# Editing a minibinder against a MerR domain

The target was the MerR-type helix-turn-helix domain of the mercuric resistance operon regulatory protein from Pseudomonas sp.: NLTIGVFAKAAGVNVETIRFYQRKGLLLEPDKPYGSIRRYGEADVTRVRFVKSAQRLGFSLDEIAELLRL

The starting binder had 82 residues: MMGEFERLVKEVESYRPAFGDLVDFIVFIFKELVENGYNLEKTVAKLKKMPELMKALSEGKISSRAIRKELMEFVRKIKAEQ

Modelled complex:
């Protein structure tokens, strides 16, 4: 149950990378509870690590999106 | 079957120091296939080949690209069977 900054650190990316993945549909943006901030879990960390690793291996964003629709 | 799955994942994980990105990719794919209820017998059978492929990669006998291509083809095939 991580804030975005802690989440980015745990996944080994910066916050801007998280935002980029969200804009590209590779990572869901959690709902923002009224009067609170967005929270992320272990599944989000795992997904970001996967996306990062797949990009480094040379997969296109489209191929990554296809894999994530499992 | 799940004990064997966990053993095979651990064996693939042993290659992380040299091939961390590929290990992350492989482990994620197989865990997702199991969690989403894809054909377990075929999934475990494919996973059984992963340590062998990682060994061949470490010895320079095959490329990381070949492993990734094989896995992508497997994922597409197993999804089509669903």
């Amino acid at each position: 149950n991580l804030t975005i900054g802690v989440f980015a650190k745990a996944a080994g990316v910066n916050v801007e990378t998280i935002r980029f993945y969200q804009r590209k549909g590779l990572l869901l943006e959690p709902d923002k509870p009224y009067g609170s901030i967005r929270r992320y879990g272990e599944a989000d960390v795992t997904r970001v690590r996967f996306v990062k690793s797949a990009q480094r291996l040379g997969f296109s964003l489209d191929e990554i999106a296809e894999l994530l629709r499992l | 079957m799940m004990g064997e799955f966990e053993r095979l994942v651990k064996e693939v994980e042993s290659y992380r120091p040299a091939f961390g990105d590929l290990v992350d990719f492989i482990v994620f794919i197989f865990k997702e296939l199991v969690e989403n209820g894809y054909n377990l017998e075929k999934t475990v059978a494919k996973l059984k080949k992963m340590p062998e492929l990682m060994k061949a990669l470490s010895e320079g006998k095959i490329s990381s690209r070949a492993i990734r291509k094989e896995l992508m083809e497997f994922v597409r095939k197993i999804k089509a069977e669903q």

The site was mostly helical. The target's Phe50, Leu57, Phe59, Leu67 and Leu70 offered a hydrophobic surface, alongside polar Ser53 and charged Arg56, Glu63 and Glu66. The binder met it mainly with helix 2 (including Asp21, Phe25 and Phe28) and helix 4 (including Arg68, Met72 and Arg76). However plausible, all structures and binding effects here were computed, not measured.

Each step edited the binder's best version so far, called the baseline.

Step 1. D21I, R68H and K79D left predicted binding essentially unchanged. The binder's Ile21 gave up a salt bridge to target Arg56 and a hydrogen bond to Ser53. Its His68 and Asp79 traded hydrogen bonds to the target backbone for a hydrogen bond to Glu63 and a salt bridge to Arg69, respectively. Gains and losses may have cancelled, and the start remained the baseline.

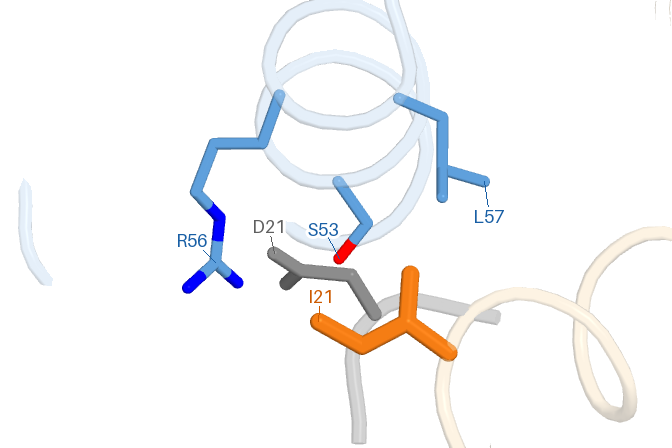
D21I is shown with the old side chain in gray, the new one in orange, and target Ser53, Arg56 and Leu57 in blue. Each close-up shows one of several predicted models, with close polar atoms joined by dashes; the text follows the consensus of the predictions, so the two can differ.

Step 2. D21N with R68F gave a predicted loss and was set aside. The edits removed the charge that paired with target Arg56 and the side chain that hydrogen-bonded to the backbone of target Leu57. The binder could not be placed reliably, so the cause remained uncertain.

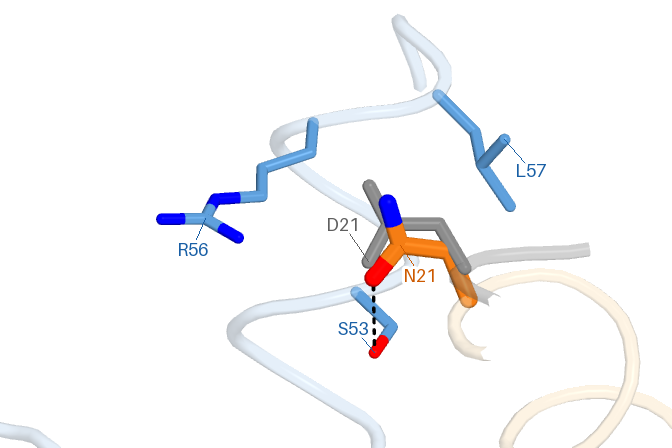
D21N is shown beside target Ser53, Arg56 and Leu57.

Step 3. R68Q alone produced a large predicted gain and became the baseline. The binder's Gln68 still lay against target Leu57 and Phe59, though without arginine's backbone hydrogen bond. A shorter, neutral side chain may suit this hydrophobic patch because it avoids partly burying a charge, but the contacts hardly explained so large an effect.

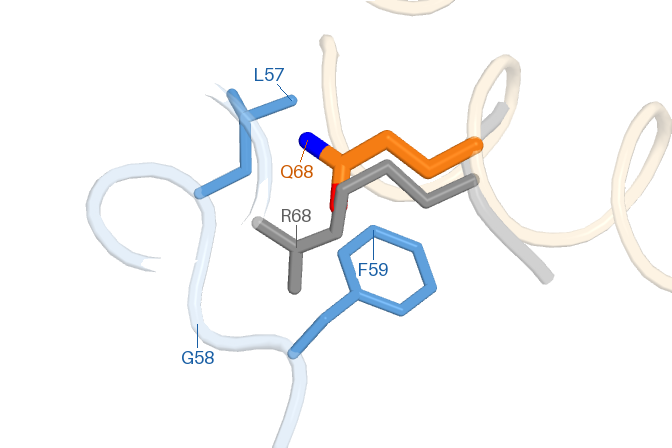
R68Q is shown with target Leu57, Gly58 and Phe59.

Step 4. With F28Y and Q68M, predicted binding was weaker, and the baseline stood. The binder's Tyr28 added a hydrogen bond to target Arg47, and Met68 kept glutamine's neighbors. Elsewhere, binder Asn36 lost its hold on target Leu70. That loss, or the missing amide at position 68, may have outweighed the new bond.

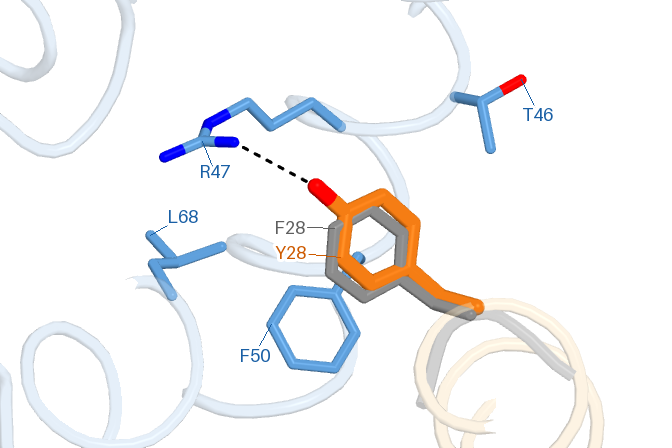
F28Y appears among target Thr46, Arg47, Phe50 and Leu68.

Step 5. D21Q, F25M and R76K reduced predicted binding and were dropped. The binder's Gln21 could not form the salt bridge to target Arg56, and its Met25 touched target Ala54 but no longer Leu67. Binder Lys76 made no lasting contact, although Lys79 took over the pairing with target Glu66. Any of the edits could have contributed.

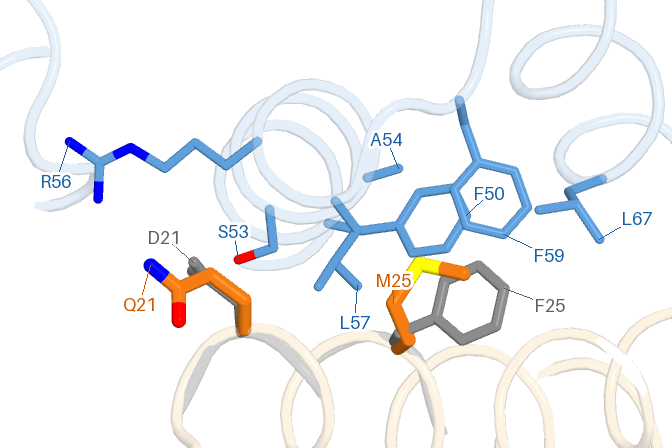
F25M and D21Q are shown with target residues including Phe50, Arg56, Leu57 and Leu67.

Step 6. D21L on its own caused a large predicted loss and was not kept. Leucine still touched target Ser53, Arg56 and Leu57, but could make neither aspartate's hydrogen bond nor its salt bridge. Binder Asp24 also let go of Ser53. Packing alone was apparently insufficient here. In step 1, replacing binder Arg68 may have masked a similar cost from isoleucine.

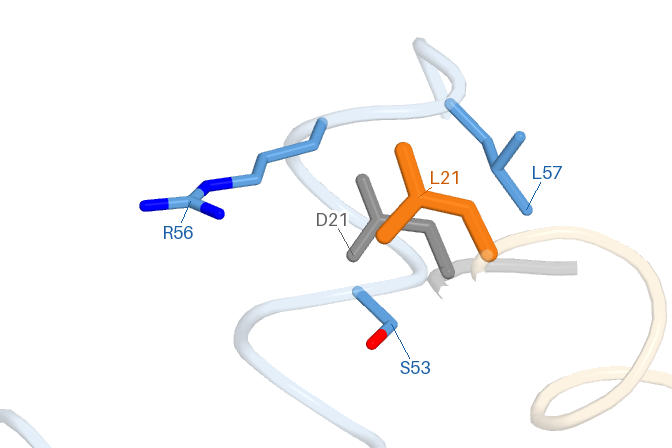
D21L is shown against target Ser53, Arg56 and Leu57.

Step 7. After D21E, predicted binding was about the same, so aspartate stayed. The longer glutamate lost the hydrogen bond to target Ser53 but preserved the salt bridge to Arg56. Set beside the leucine result, this suggested that negative charge mattered more at position 21 than that particular hydrogen bond.

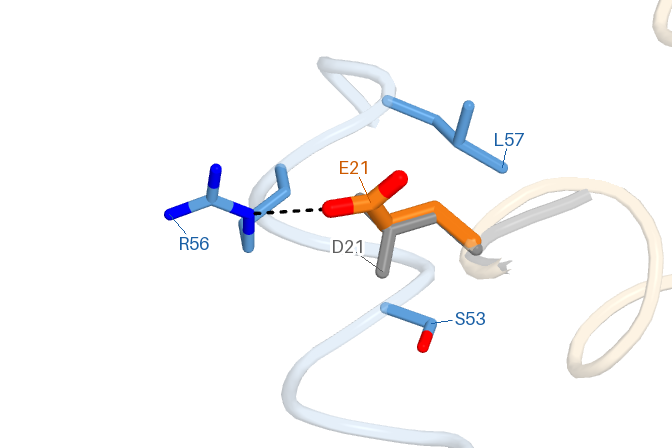
D21E is drawn with target Ser53, Arg56 and Leu57.

Step 8. Y38F and Q68W made the design much less likely to bind, by the model, and both were discarded. The binder's Phe38, in a loop, still met target Leu70, while its Trp68 still met target Leu57 and Phe59. Binder Asp24 and Glu32 lost packing against target Ser53 and Leu70, respectively. Bulky tryptophan may have disturbed the fit, but its effect was not separated from that of Y38F.

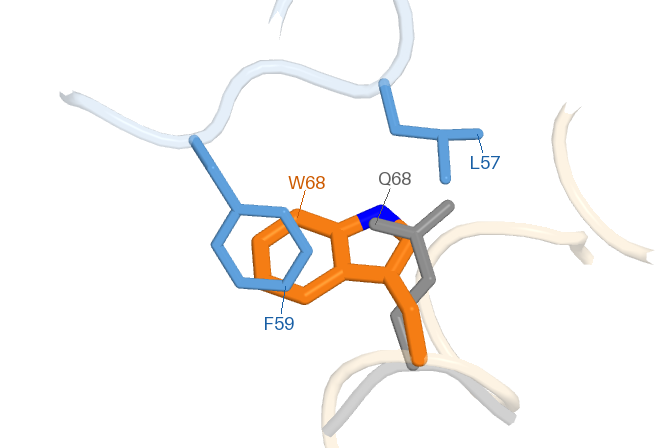
Q68W is shown next to target Leu57 and Phe59.

Step 9. N36L with R76N made no clear difference to predicted binding, and the baseline held. The binder's Leu36 stayed against target Leu70 without the hydrogen bond to its backbone, and binder Asn76 lost the salt bridge to target Glu66. The binder's Lys79 again picked up that pairing, which may have compensated.

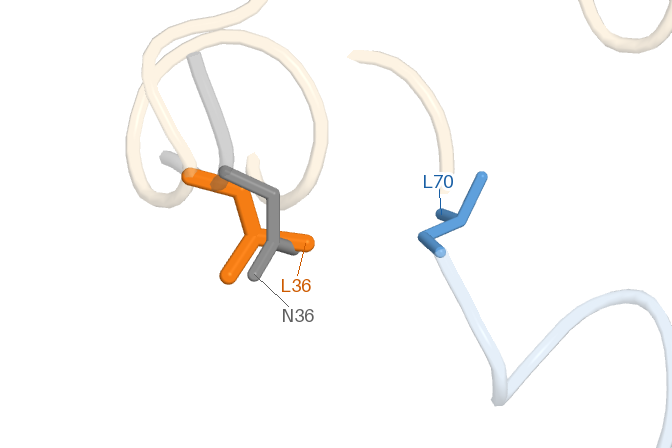
N36L is shown beside target Leu70.

Step 10. F25Y left predicted binding roughly level and was not adopted. The binder's new ring kept contact with target Leu57, Phe59 and Leu67 but lost Phe50. This hydrophobic patch seemed to tolerate the added hydroxyl, which found no hydrogen-bond partner on the target.

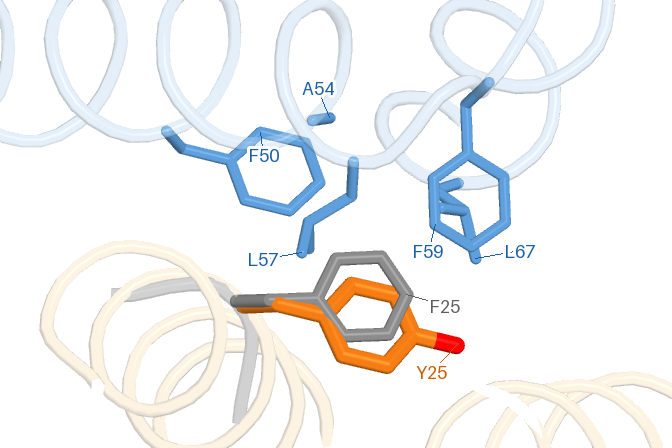
F25Y appears with target Phe50, Ala54, Leu57, Phe59 and Leu67.

Step 11. D24N, F28Y and S63T improved predicted binding, and all three entered the baseline. The binder's Asn24 kept the hydrogen bond to target Ser53, its Tyr28 added one to target Arg47, and its loop residue 63 still had no stable contact. The new bond may have helped, but it had also formed in the predicted loss of step 4, so tyrosine could not take the credit alone.

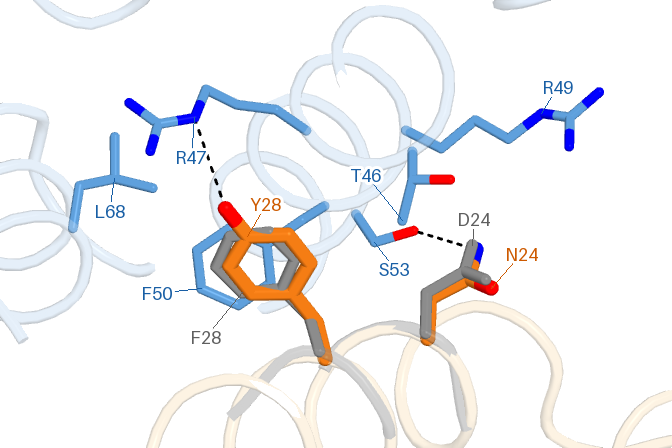
F28Y and D24N are shown with target residues including Arg47, Phe50 and Ser53.

Step 12. With I29V and R65K, predicted binding was much weaker, and the pair was rejected. The binder's smaller Val29 kept target Phe50 but no longer reached Leu67. On binder helix 4, Lys65 lost arginine's hydrogen bond to the backbone of target Leu57, although Gln68 gained one there. Either thinner packing or the loss of arginine could have been responsible.

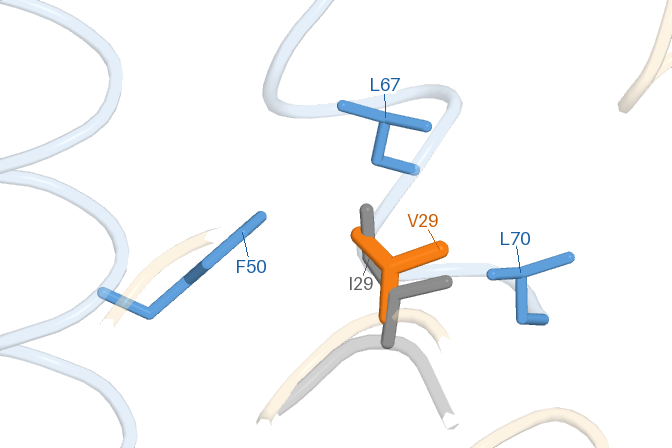
I29V is drawn with target Phe50, Leu67 and Leu70.

Step 13. E32V, V75W and R76Y brought a large predicted loss, leaving the baseline in place. The binder's Val32 still touched target Leu70, and its Trp75 added contacts with Leu70 and the backbone of target Glu66. However, binder Tyr76 only grazed Glu66, with no salt bridge, and binder Arg16 came close to the similarly charged target Arg49. Since step 9 had tolerated losing Arg76, tryptophan's bulk, charge repulsion or the lack of a replacement salt bridge may have mattered.

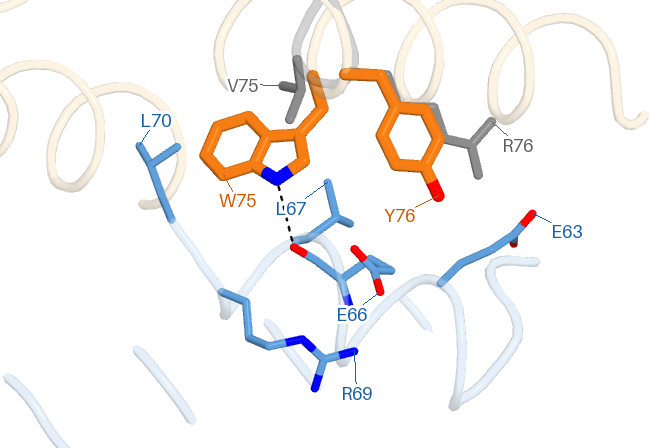
V75W and R76Y are shown with target Glu63, Glu66, Leu67, Arg69 and Leu70.

Step 14. F25V with I29V gave a predicted gain and became the baseline. The binder's Val25 gave up target Leu67 but kept Phe50, Ala54, Leu57 and Phe59 and added Ser53, while its Val29 now covered Leu67 instead of Phe50. Binder Leu22 and Asn24 gained packing against target Leu57 and Ser53, respectively, hinting that smaller side chains let helix 2 settle closer. I29V had also been part of step 12, so either its effect depended on its neighbors or R65K drove that loss.

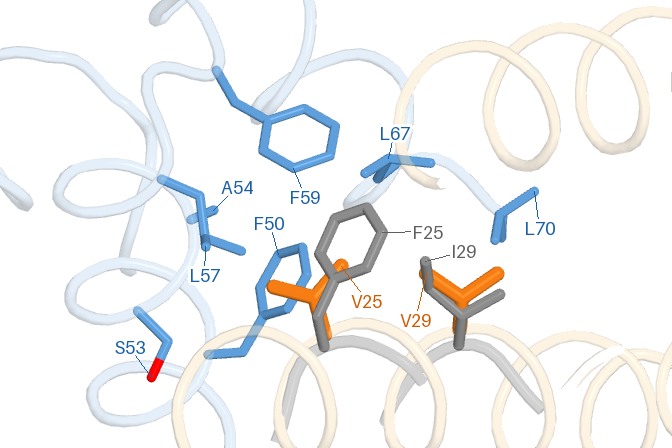
F25V and I29V appear with target residues including Phe50, Ser53, Leu57, Phe59 and Leu67.

The best design came from step 14 and carried D24N, F25V, F28Y, I29V, S63T and R68Q. Its modelled interface was confident, and its predicted binding was far stronger than the start's.

Final sequence: MMGEFERLVKEVESYRPAFGDLVNVIVYVFKELVENGYNLEKTVAKLKKMPELMKALSEGKITSRAIQKELMEFVRKIKAEQ

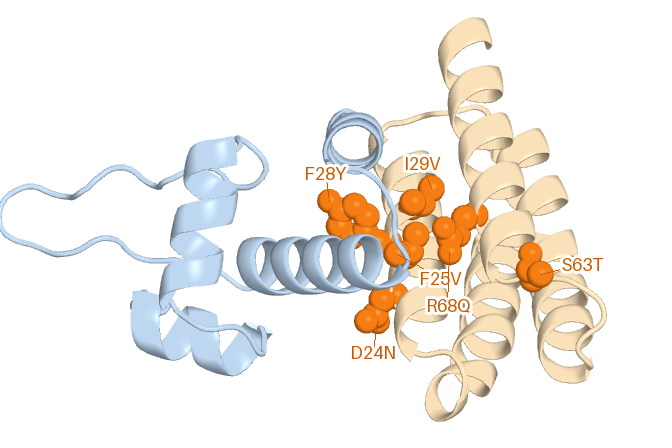
The final complex is shown with the target in pale blue, the binder in pale orange, and side chains that differ from the start as orange spheres.

For this target, the predictions favored a hydrophobic core with specific polar partners around it. Binder positions 25, 28, 29, 72 and 75 covered the surface formed by target Phe50, Leu57, Phe59 and Leu67, with paired valines at 25 and 29 and an aromatic ring at 28. Binder positions 32, 33, 36 and 38 gathered around target Leu70.

Among the polar positions, the predictions favored an acid at 21 facing target Arg56, a hydrogen-bonding residue at 24 facing Ser53, and neutral glutamine over arginine at 68. The binder's Arg76 paired with target Glu66 but seemed replaceable in some settings. The clearest thing to avoid was trading the acid at 21 for leucine. Large hydrophobic residues at 68 or 75 and lysine at 65 also accompanied weaker predicted binding, though only ever in combination with other edits.